Mutations in a minibinder designed against an ArsR/SmtB family transcription factor

The starting design is a 69-residue minibinder that lays two helices against a largely helical surface of its target, an ArsR/SmtB family transcription factor from Thermodesulfobacteriota. All structures here are predicted, and every binding outcome is computed from them rather than measured.

Target sequence: MEQIDPNKLQKNAKKAAGLLKSMSHPSRLMVLCHLMNGECPVSVLNKAVPLSQSALSQHLASLRDAGLVETRRESQIIHYRLNSEAVADILQVLYRIYCKPKNEEELT

Starting design: SNDEIEELIDEINDEFEDVADEAEESFDKAIDDAEKSGNPKLAKMLKDMQRAFMRAIKSVYDLFIKSAN

Computed backbone of the complex, before any changes:
Amino acid sequence: MEQIDPNKLQKNAKKAAGLLKSMSHPSRLMVLCHLMNGECPVSVLNKAVPLSQSALSQHLASLRDAGLVETRRESQIIHYRLNSEAVADILQVLYRIYCKPKNEEELT
Amino acid sequence: SNDEIEELIDEINDEFEDVADEAEESFDKAIDDAEKSGNPKLAKMLKDMQRAFMRAIKSVYDLFIKSAN
Repeated sequence: MEQIDPNKLQKNAKKAAGLLKSMSHPSRLMVLCHLMNGECPVSVLNKAVPLSQSALSQHLASLRDAGLVETRRESQIIHYRLNSEAVADILQVLYRIYCKPKNEEELT
Repeated sequence: SNDEIEELIDEINDEFEDVADEAEESFDKAIDDAEKSGNPKLAKMLKDMQRAFMRAIKSVYDLFIKSAN
């Protein structure tokens, strides 16, 4: 097995870094983590994250423009879902780290 | 060649350092905002999320460095 082409590796690394940069917002991460449970409409997302309706819409537009989420129209309802295996893999890593045994600092 | 691989690794390192710096700044602002609004539970959650995201950045970086070698 030969090593990966250095030019292809650089291109993919730059793409991965760009993806992580697009995710480098706590509000966006909350939205993306919720979408790991499946697609859902904006109204359900708005109840699940501590954002105003306008702020949520702005983040969703940015995530869609970056290619991280996609939409599906069902009549008058727009559903959002994850649009990248790379994003899903990154979120699974976050899930494993976030769900590790809690620190002593965590109180009831 | 070895020189080209070293330049590739340096470029990958610079890209991921930039991501880490930007993420740290974004999370620090959100944590500060949560503390100022008197929401210590949210601030704690954001700190845990920051730690997890920083580790994820490193994990992805390590995979690319491993592939370069």

The binder's first helix runs along the target from Pro6 to Leu29, with binder Phe16 against target Ala17 and Leu20, and binder Asp18 forming a salt bridge with target Lys21. The second helix runs back alongside it, placing binder Met45 and Met49 on target Met30, and binder Phe53 among target Leu20, Met23, Ser24, Leu29 and Leu94. Each variant is compared with the parent sequence, the best design so far, and all mutations are in the binder.

Changing phenylalanine 16 to valine and phenylalanine 53 to threonine reduces predicted binding. Val16 makes no lasting contact with the target. Thr53 keeps target Ser24 and hydrogen-bonds to target Tyr95, but gives up the surrounding leucines and methionine. These short side chains probably cannot cover the nonpolar surface that the rings did.

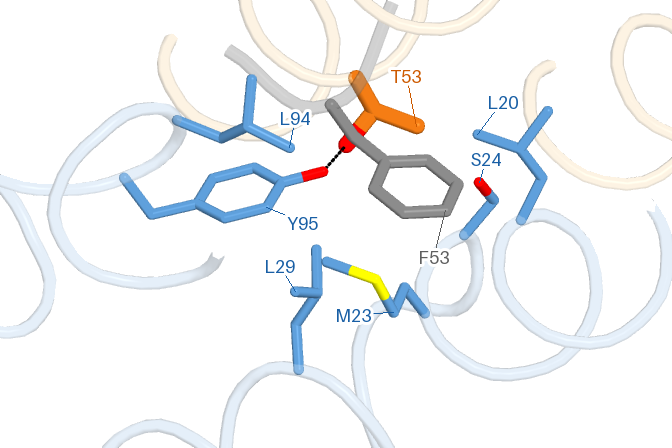
Phenylalanine 53 to threonine near target Leu20, Met23, Ser24, Leu29, Leu94 and Tyr95, with the old side chain gray, the new one orange and target residues blue. In every panel, a dashed line is a polar contact in that particular model; some don't hold up in repeat predictions, and the text doesn't count them.

With alanine 23 to histidine and serine 67 to phenylalanine, predicted binding is essentially unchanged. His23 hydrogen-bonds to target Ser24, and Phe67 reaches target Ile4 as well as Leu9. Losses elsewhere, including binder Phe16's contact with target Leu20, may offset these gains.

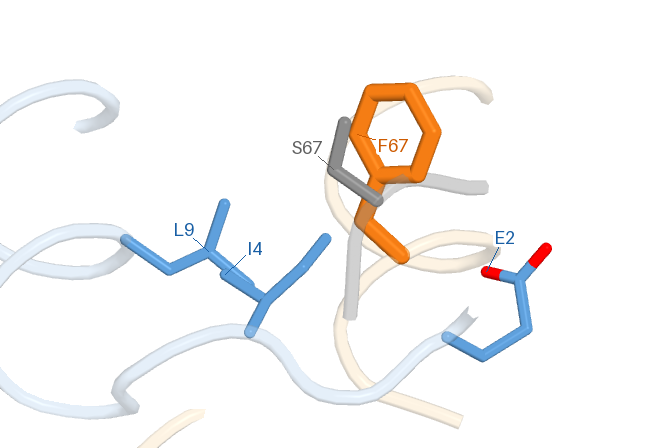
Serine 67 to phenylalanine, with target Glu2, Ile4 and Leu9.

Leucine 8 to serine with lysine 44 to asparagine has little predicted effect. Ser8 trades packing on target Leu9 and Gln10 for a hydrogen bond to the backbone of target Pro6, and neither residue at position 44 engages the target steadily. This end of the interface appears to tolerate a small polar residue.

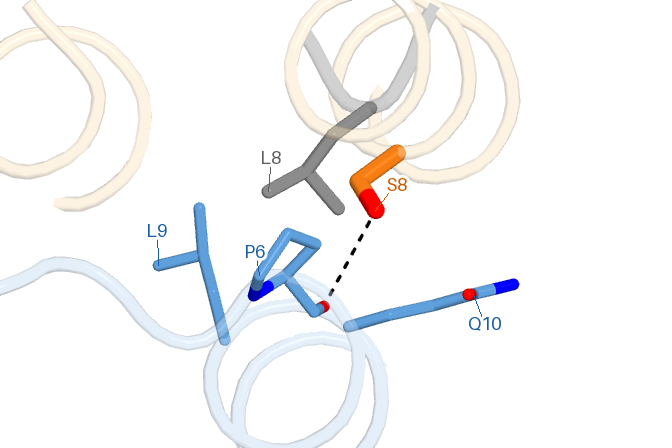
Leucine 8 to serine, with target Pro6, Leu9 and Gln10.

The variant carrying phenylalanine 16 to lysine and methionine 49 to leucine is a poorer predicted binder. Lys16 leaves target Ala17 and Leu20, a nonpolar patch ill suited to a charge. The shorter, branched Leu49 keeps target Leu29 but loses Met30. Either loss could contribute.

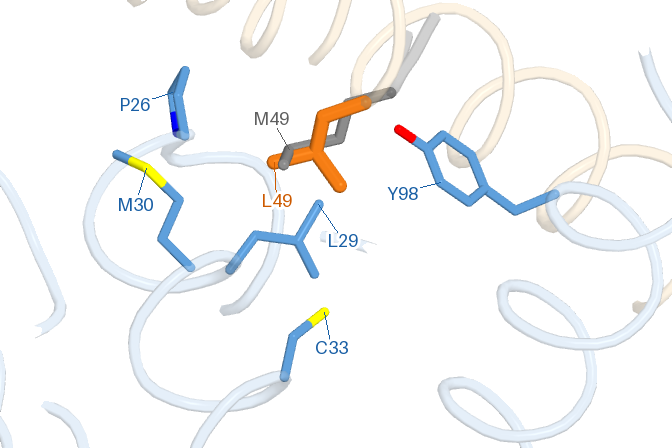
Methionine 49 to leucine, with target Pro26, Leu29, Met30, Cys33 and Tyr98.

Mutating phenylalanine 27 to tryptophan and arginine 55 to asparagine is expected to hurt. Trp27 still rests on target Pro26 and Leu29 and adds a hydrogen bond to the backbone of target Ser24, while position 55 has no stable contact before or after. The contacts do not explain the decline.

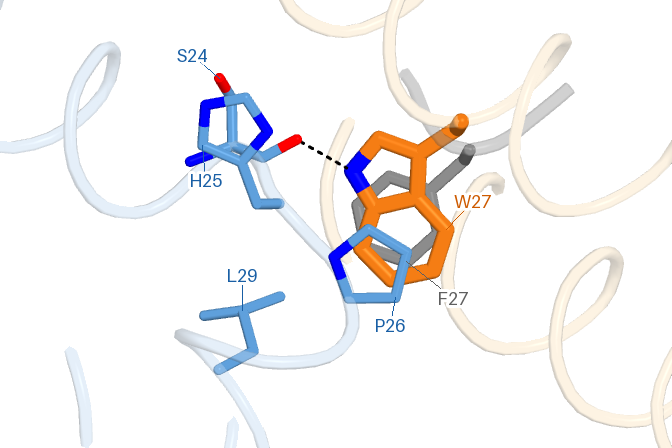
Phenylalanine 27 to tryptophan, with target Ser24, His25, Pro26 and Leu29.

For phenylalanine 27 to histidine with aspartate 48 to asparagine, the predicted effect is positive. His27 keeps target Pro26 but loses Leu29, and Asn48, like the aspartate, only grazes target Tyr98. No added contact accounts for the gain. A smaller polar ring may suit the target backbone near Ser24, or removing a negative charge may help. This variant becomes the parent sequence.

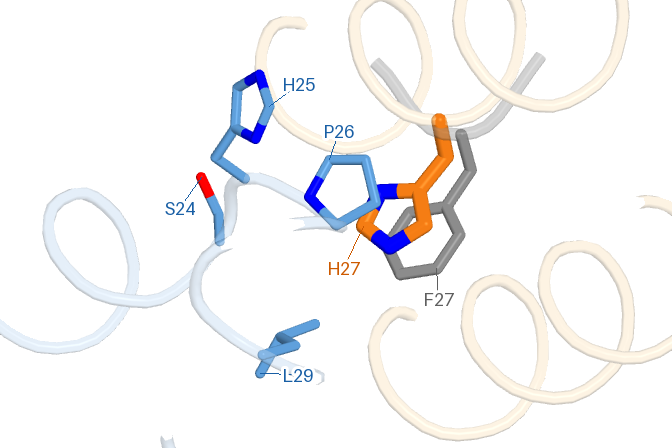
Phenylalanine 27 to histidine, with target Ser24, His25, Pro26 and Leu29.

The modelled interaction gets weaker with glutamate 11 to serine and isoleucine 57 to phenylalanine. Ser11 preserves the hydrogen bond to target Gln10, and position 57 only brushes target Leu20 with either residue. The contacts offer no clear cause, though the larger ring might crowd the binder's own helices.

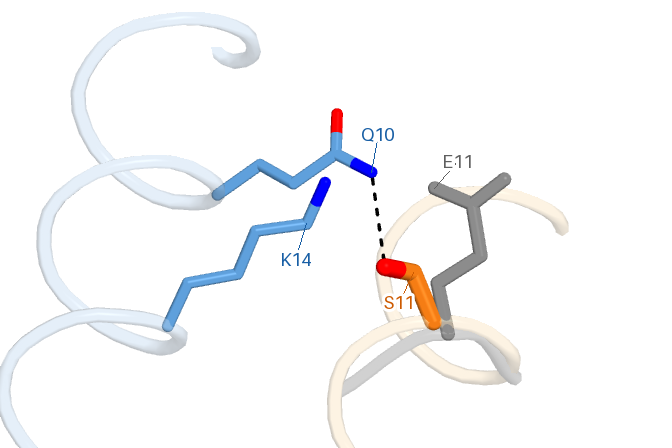
Glutamate 11 to serine, with target Gln10 and Lys14.

Phenylalanine 53 to tyrosine with arginine 55 to tyrosine leaves predicted binding about the same. Tyr53 retains the phenylalanine's packing and adds a hydrogen bond to the backbone of target Leu20, while Tyr55 makes no steady contact. The pocket seems to accept either aromatic ring.

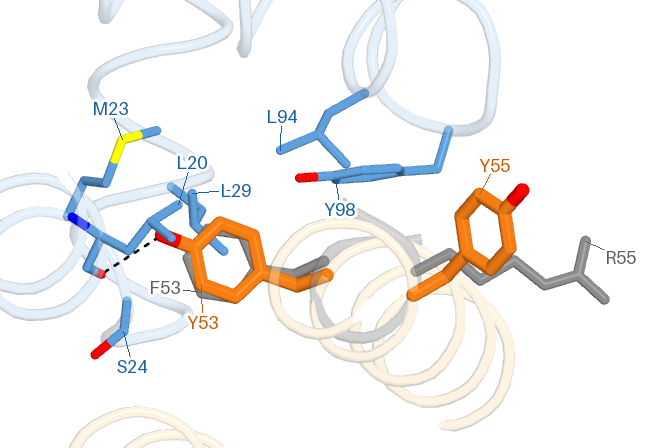
Phenylalanine 53 to tyrosine and arginine 55 to tyrosine, with target Leu20, Met23, Ser24, Leu29, Leu94 and Tyr98.

Isoleucine 12 to glutamate with phenylalanine 16 to threonine has a strongly negative predicted effect. The binder can no longer be placed with confidence, so its new contacts are unknown. The original residues covered target Leu9, Ala13, Ala17 and Leu20, and polar replacements probably match that hydrophobic stretch poorly.

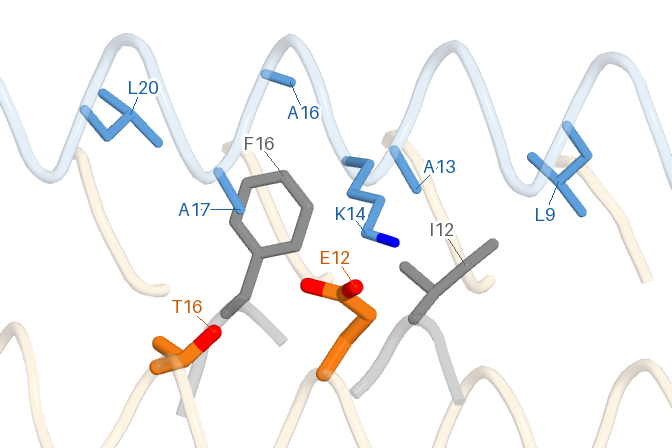
Isoleucine 12 to glutamate and phenylalanine 16 to threonine, with target Leu9, Ala13, Lys14, Ala16, Ala17 and Leu20.

Predicted binding is sharply reduced by phenylalanine 16 to isoleucine with alanine 30 to phenylalanine. Ile16 touches target Ala17 but misses Ala13 and Leu20. Phe30 adds target His25 to its contact with Pro26, while binder Glu15 and Glu22 lose packing on target Lys14 and Lys21. Hydrophobicity alone may not suffice at position 16, although the bulk at position 30 could also shift the helix.

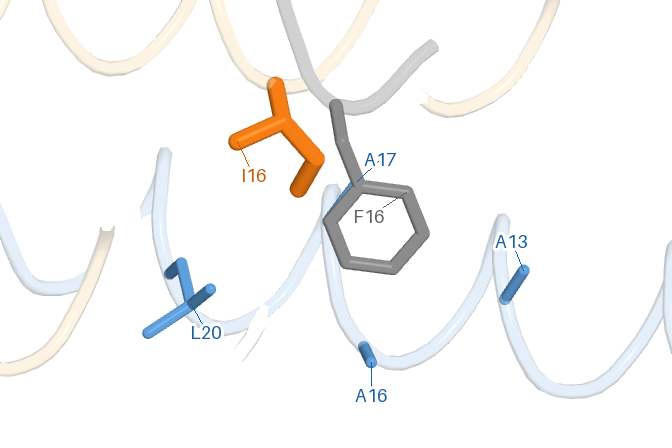
Phenylalanine 16 to isoleucine, with target Ala13, Ala16, Ala17 and Leu20.

Glutamate 22 to serine with lysine 44 to glutamine makes no appreciable difference to predicted binding. Ser22 gives up a salt bridge and packing with target Lys21, and Gln44 loses a marginal contact with target Glu106. The salt bridge seems dispensable, perhaps because binder Asp18 pairs with the same lysine.

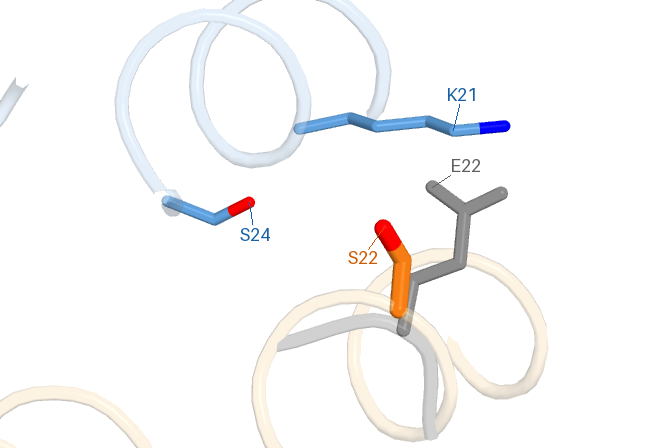
Glutamate 22 to serine, with target Lys21 and Ser24.

With methionine 45 to isoleucine and valine 60 to proline, the modelled interaction gets much weaker. No reliable binding arrangement emerges. The original residues lay against target Met30 and Leu20, respectively. Proline lacks the backbone hydrogen that a helix needs and plausibly distorts the second helix, but its effect is not isolated.

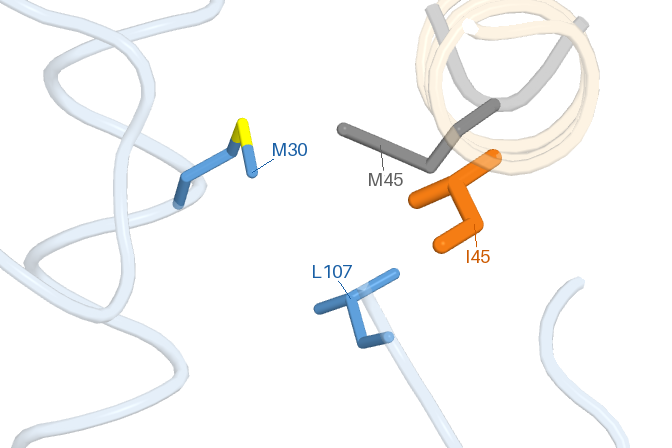
Methionine 45 to isoleucine, with target Met30 and Leu107.

Pairing glutamate 22 to serine with arginine 55 to glutamate leaves predicted binding level. Ser22 again forfeits the salt bridge to target Lys21. Position 55 stays clear of the target, which probably explains why reversing its charge is tolerated.

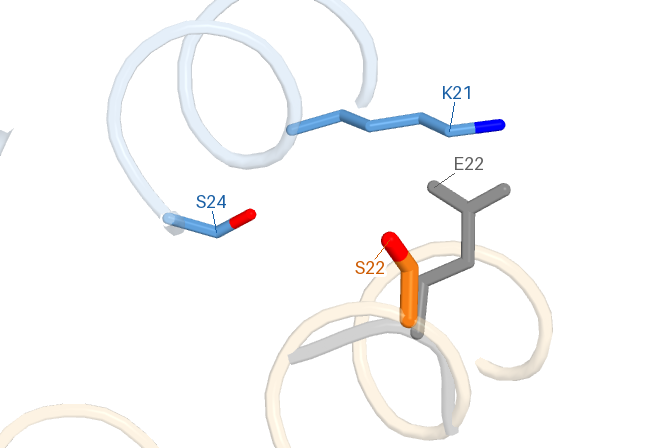
Glutamate 22 to serine, with target Lys21 and Ser24.

Alanine 23 to tyrosine with phenylalanine 53 to lysine gives a far poorer predicted binder. Its placement on the target is uncertain. Lys53 would bring a charge into the mostly hydrophobic pocket around target Leu20, Leu29 and Leu94, a likely penalty, and Tyr23 may also be too large beside target Ser24.

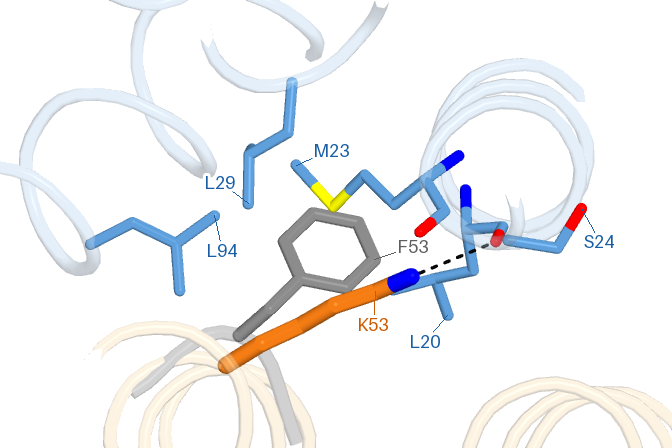
Phenylalanine 53 to lysine, with target Leu20, Met23, Ser24, Leu29 and Leu94.

Changing histidine 27 to phenylalanine and methionine 49 to leucine weakens the modelled interaction. Phe27 regains target Leu29, while Leu49 keeps Leu29 and picks up target Tyr98 but loses Pro26 and Met30. The result fits a preference for histidine at 27, for flexible methionine at 49, or for both.

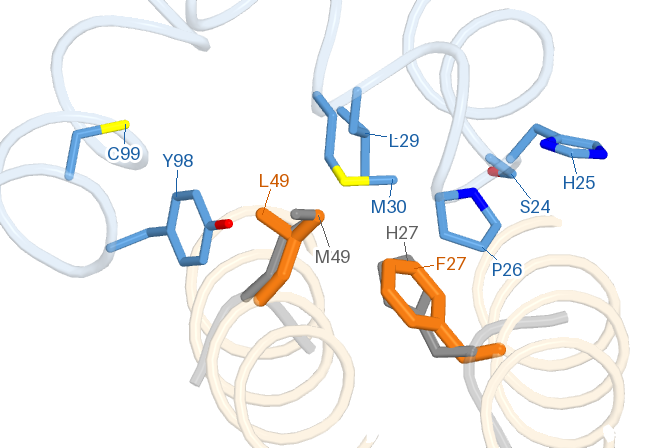
Histidine 27 to phenylalanine and methionine 49 to leucine, with target Ser24, His25, Pro26, Leu29, Met30, Tyr98 and Cys99.

With methionine 45 to phenylalanine and alanine 56 to valine, predicted binding is improved. Phe45 holds on to target Met30 and also reaches Tyr98, while Val56 puts a larger side chain against target Leu94. Either or both may fill this hydrophobic surface more completely. The two mutations are carried forward into a new parent sequence.

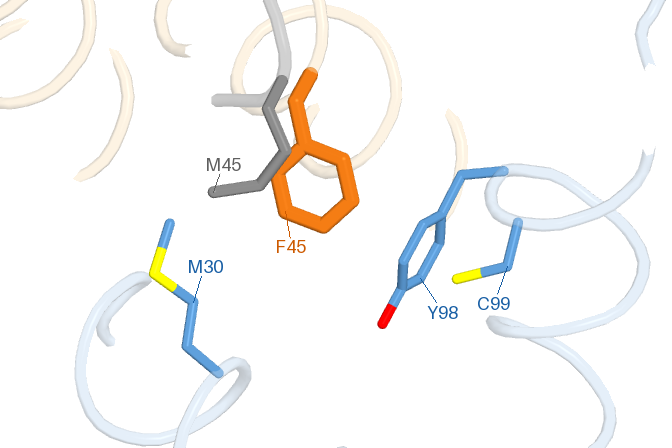
Methionine 45 to phenylalanine, with target Met30, Tyr98 and Cys99.

Glutamate 15 to leucine with arginine 55 to tyrosine is expected neither to help nor to hurt. Leu15 extends from target Lys14 to Ala13 and Ala17, and Tyr55 meets target Ile97. Binder Ile12 and Phe16 both lose target Ala13, however, so packing may simply be redistributed.

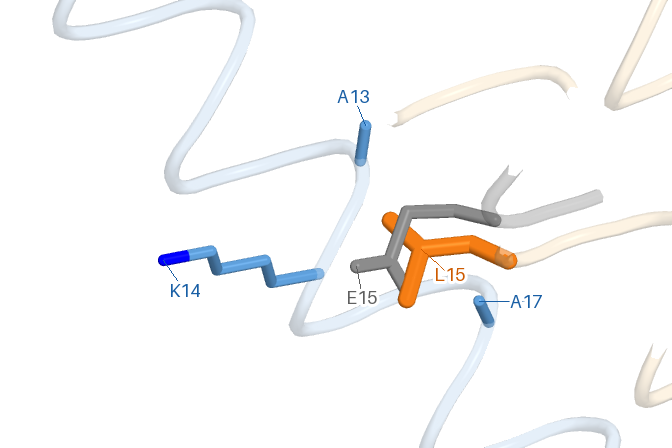
Glutamate 15 to leucine, with target Ala13, Lys14 and Ala17.

The predicted effect of phenylalanine 16 to histidine with alanine 23 to glycine is strongly negative. His16 has no sustained contact where phenylalanine covered target Ala13, Ala17 and Leu20, suggesting that a polar ring is a poor substitute. Gly23, like alanine, only skims target Ser24, but it may loosen the helix.

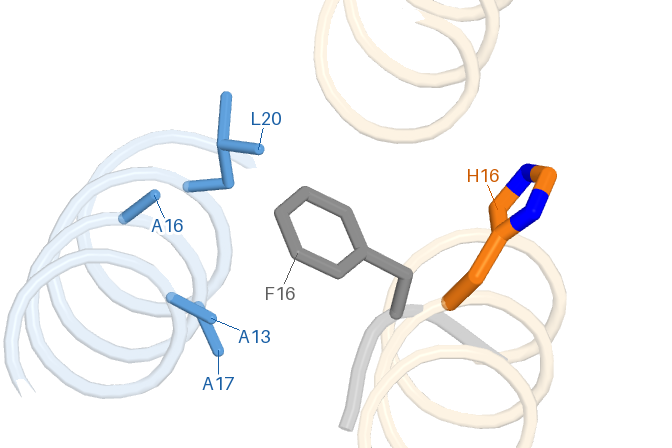
Phenylalanine 16 to histidine, with target Ala13, Ala16, Ala17 and Leu20.

Under glutamate 15 to aspartate and alanine 30 to valine, predicted binding holds steady. Asp15 swaps packing on target Lys14 for a salt bridge with it, and Val30 keeps target Pro26. Binder Phe16 loses target Leu20, which may cancel any benefit.

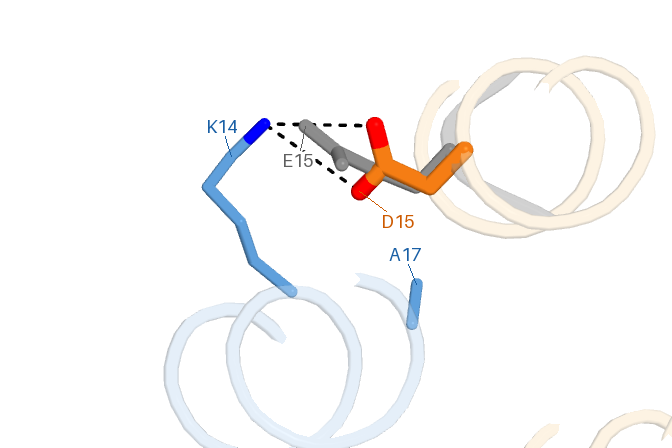
Glutamate 15 to aspartate, with target Lys14 and Ala17.

The best design overall carries phenylalanine 27 to histidine, methionine 45 to phenylalanine, aspartate 48 to asparagine and alanine 56 to valine. It is a far better predicted binder than the starting design. In its confidently modelled interface, binder His27 hydrogen-bonds to the backbone of target Ser24, and binder Arg51 forms a salt bridge with target Glu106.

Final design: SNDEIEELIDEINDEFEDVADEAEESHDKAIDDAEKSGNPKLAKFLKNMQRAFMRVIKSVYDLFIKSAN

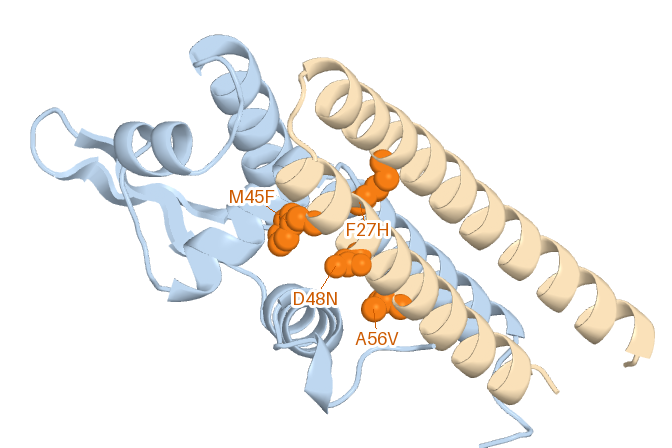
The whole final complex, with the target pale blue, the binder pale orange and the side chains that differ from the start shown as orange spheres.

Because the mutations come in pairs, preferences at single positions remain inferences. The predictions favor a hydrophobic interface built on two binder rings: phenylalanine at 16, over target Ala13, Ala17 and Leu20, and phenylalanine or tyrosine at 53, in the pocket between target Leu20, Leu29 and Leu94. Around them, the favored combination has histidine at 27 with asparagine at 48, phenylalanine at 45 with valine at 56, and methionine retained at 49. Binder Ile12, Val19, Val60 and Phe64 complete the nonpolar face. Positions 8, 15, 22, 44 and 55 appear tolerant, and extra contacts at the edges bring no evident predicted gain. The predictions argue against smaller or charged residues at 16 and 53, and suggest caution with a charge at 12, tryptophan at 27, and proline or glycine within the helices.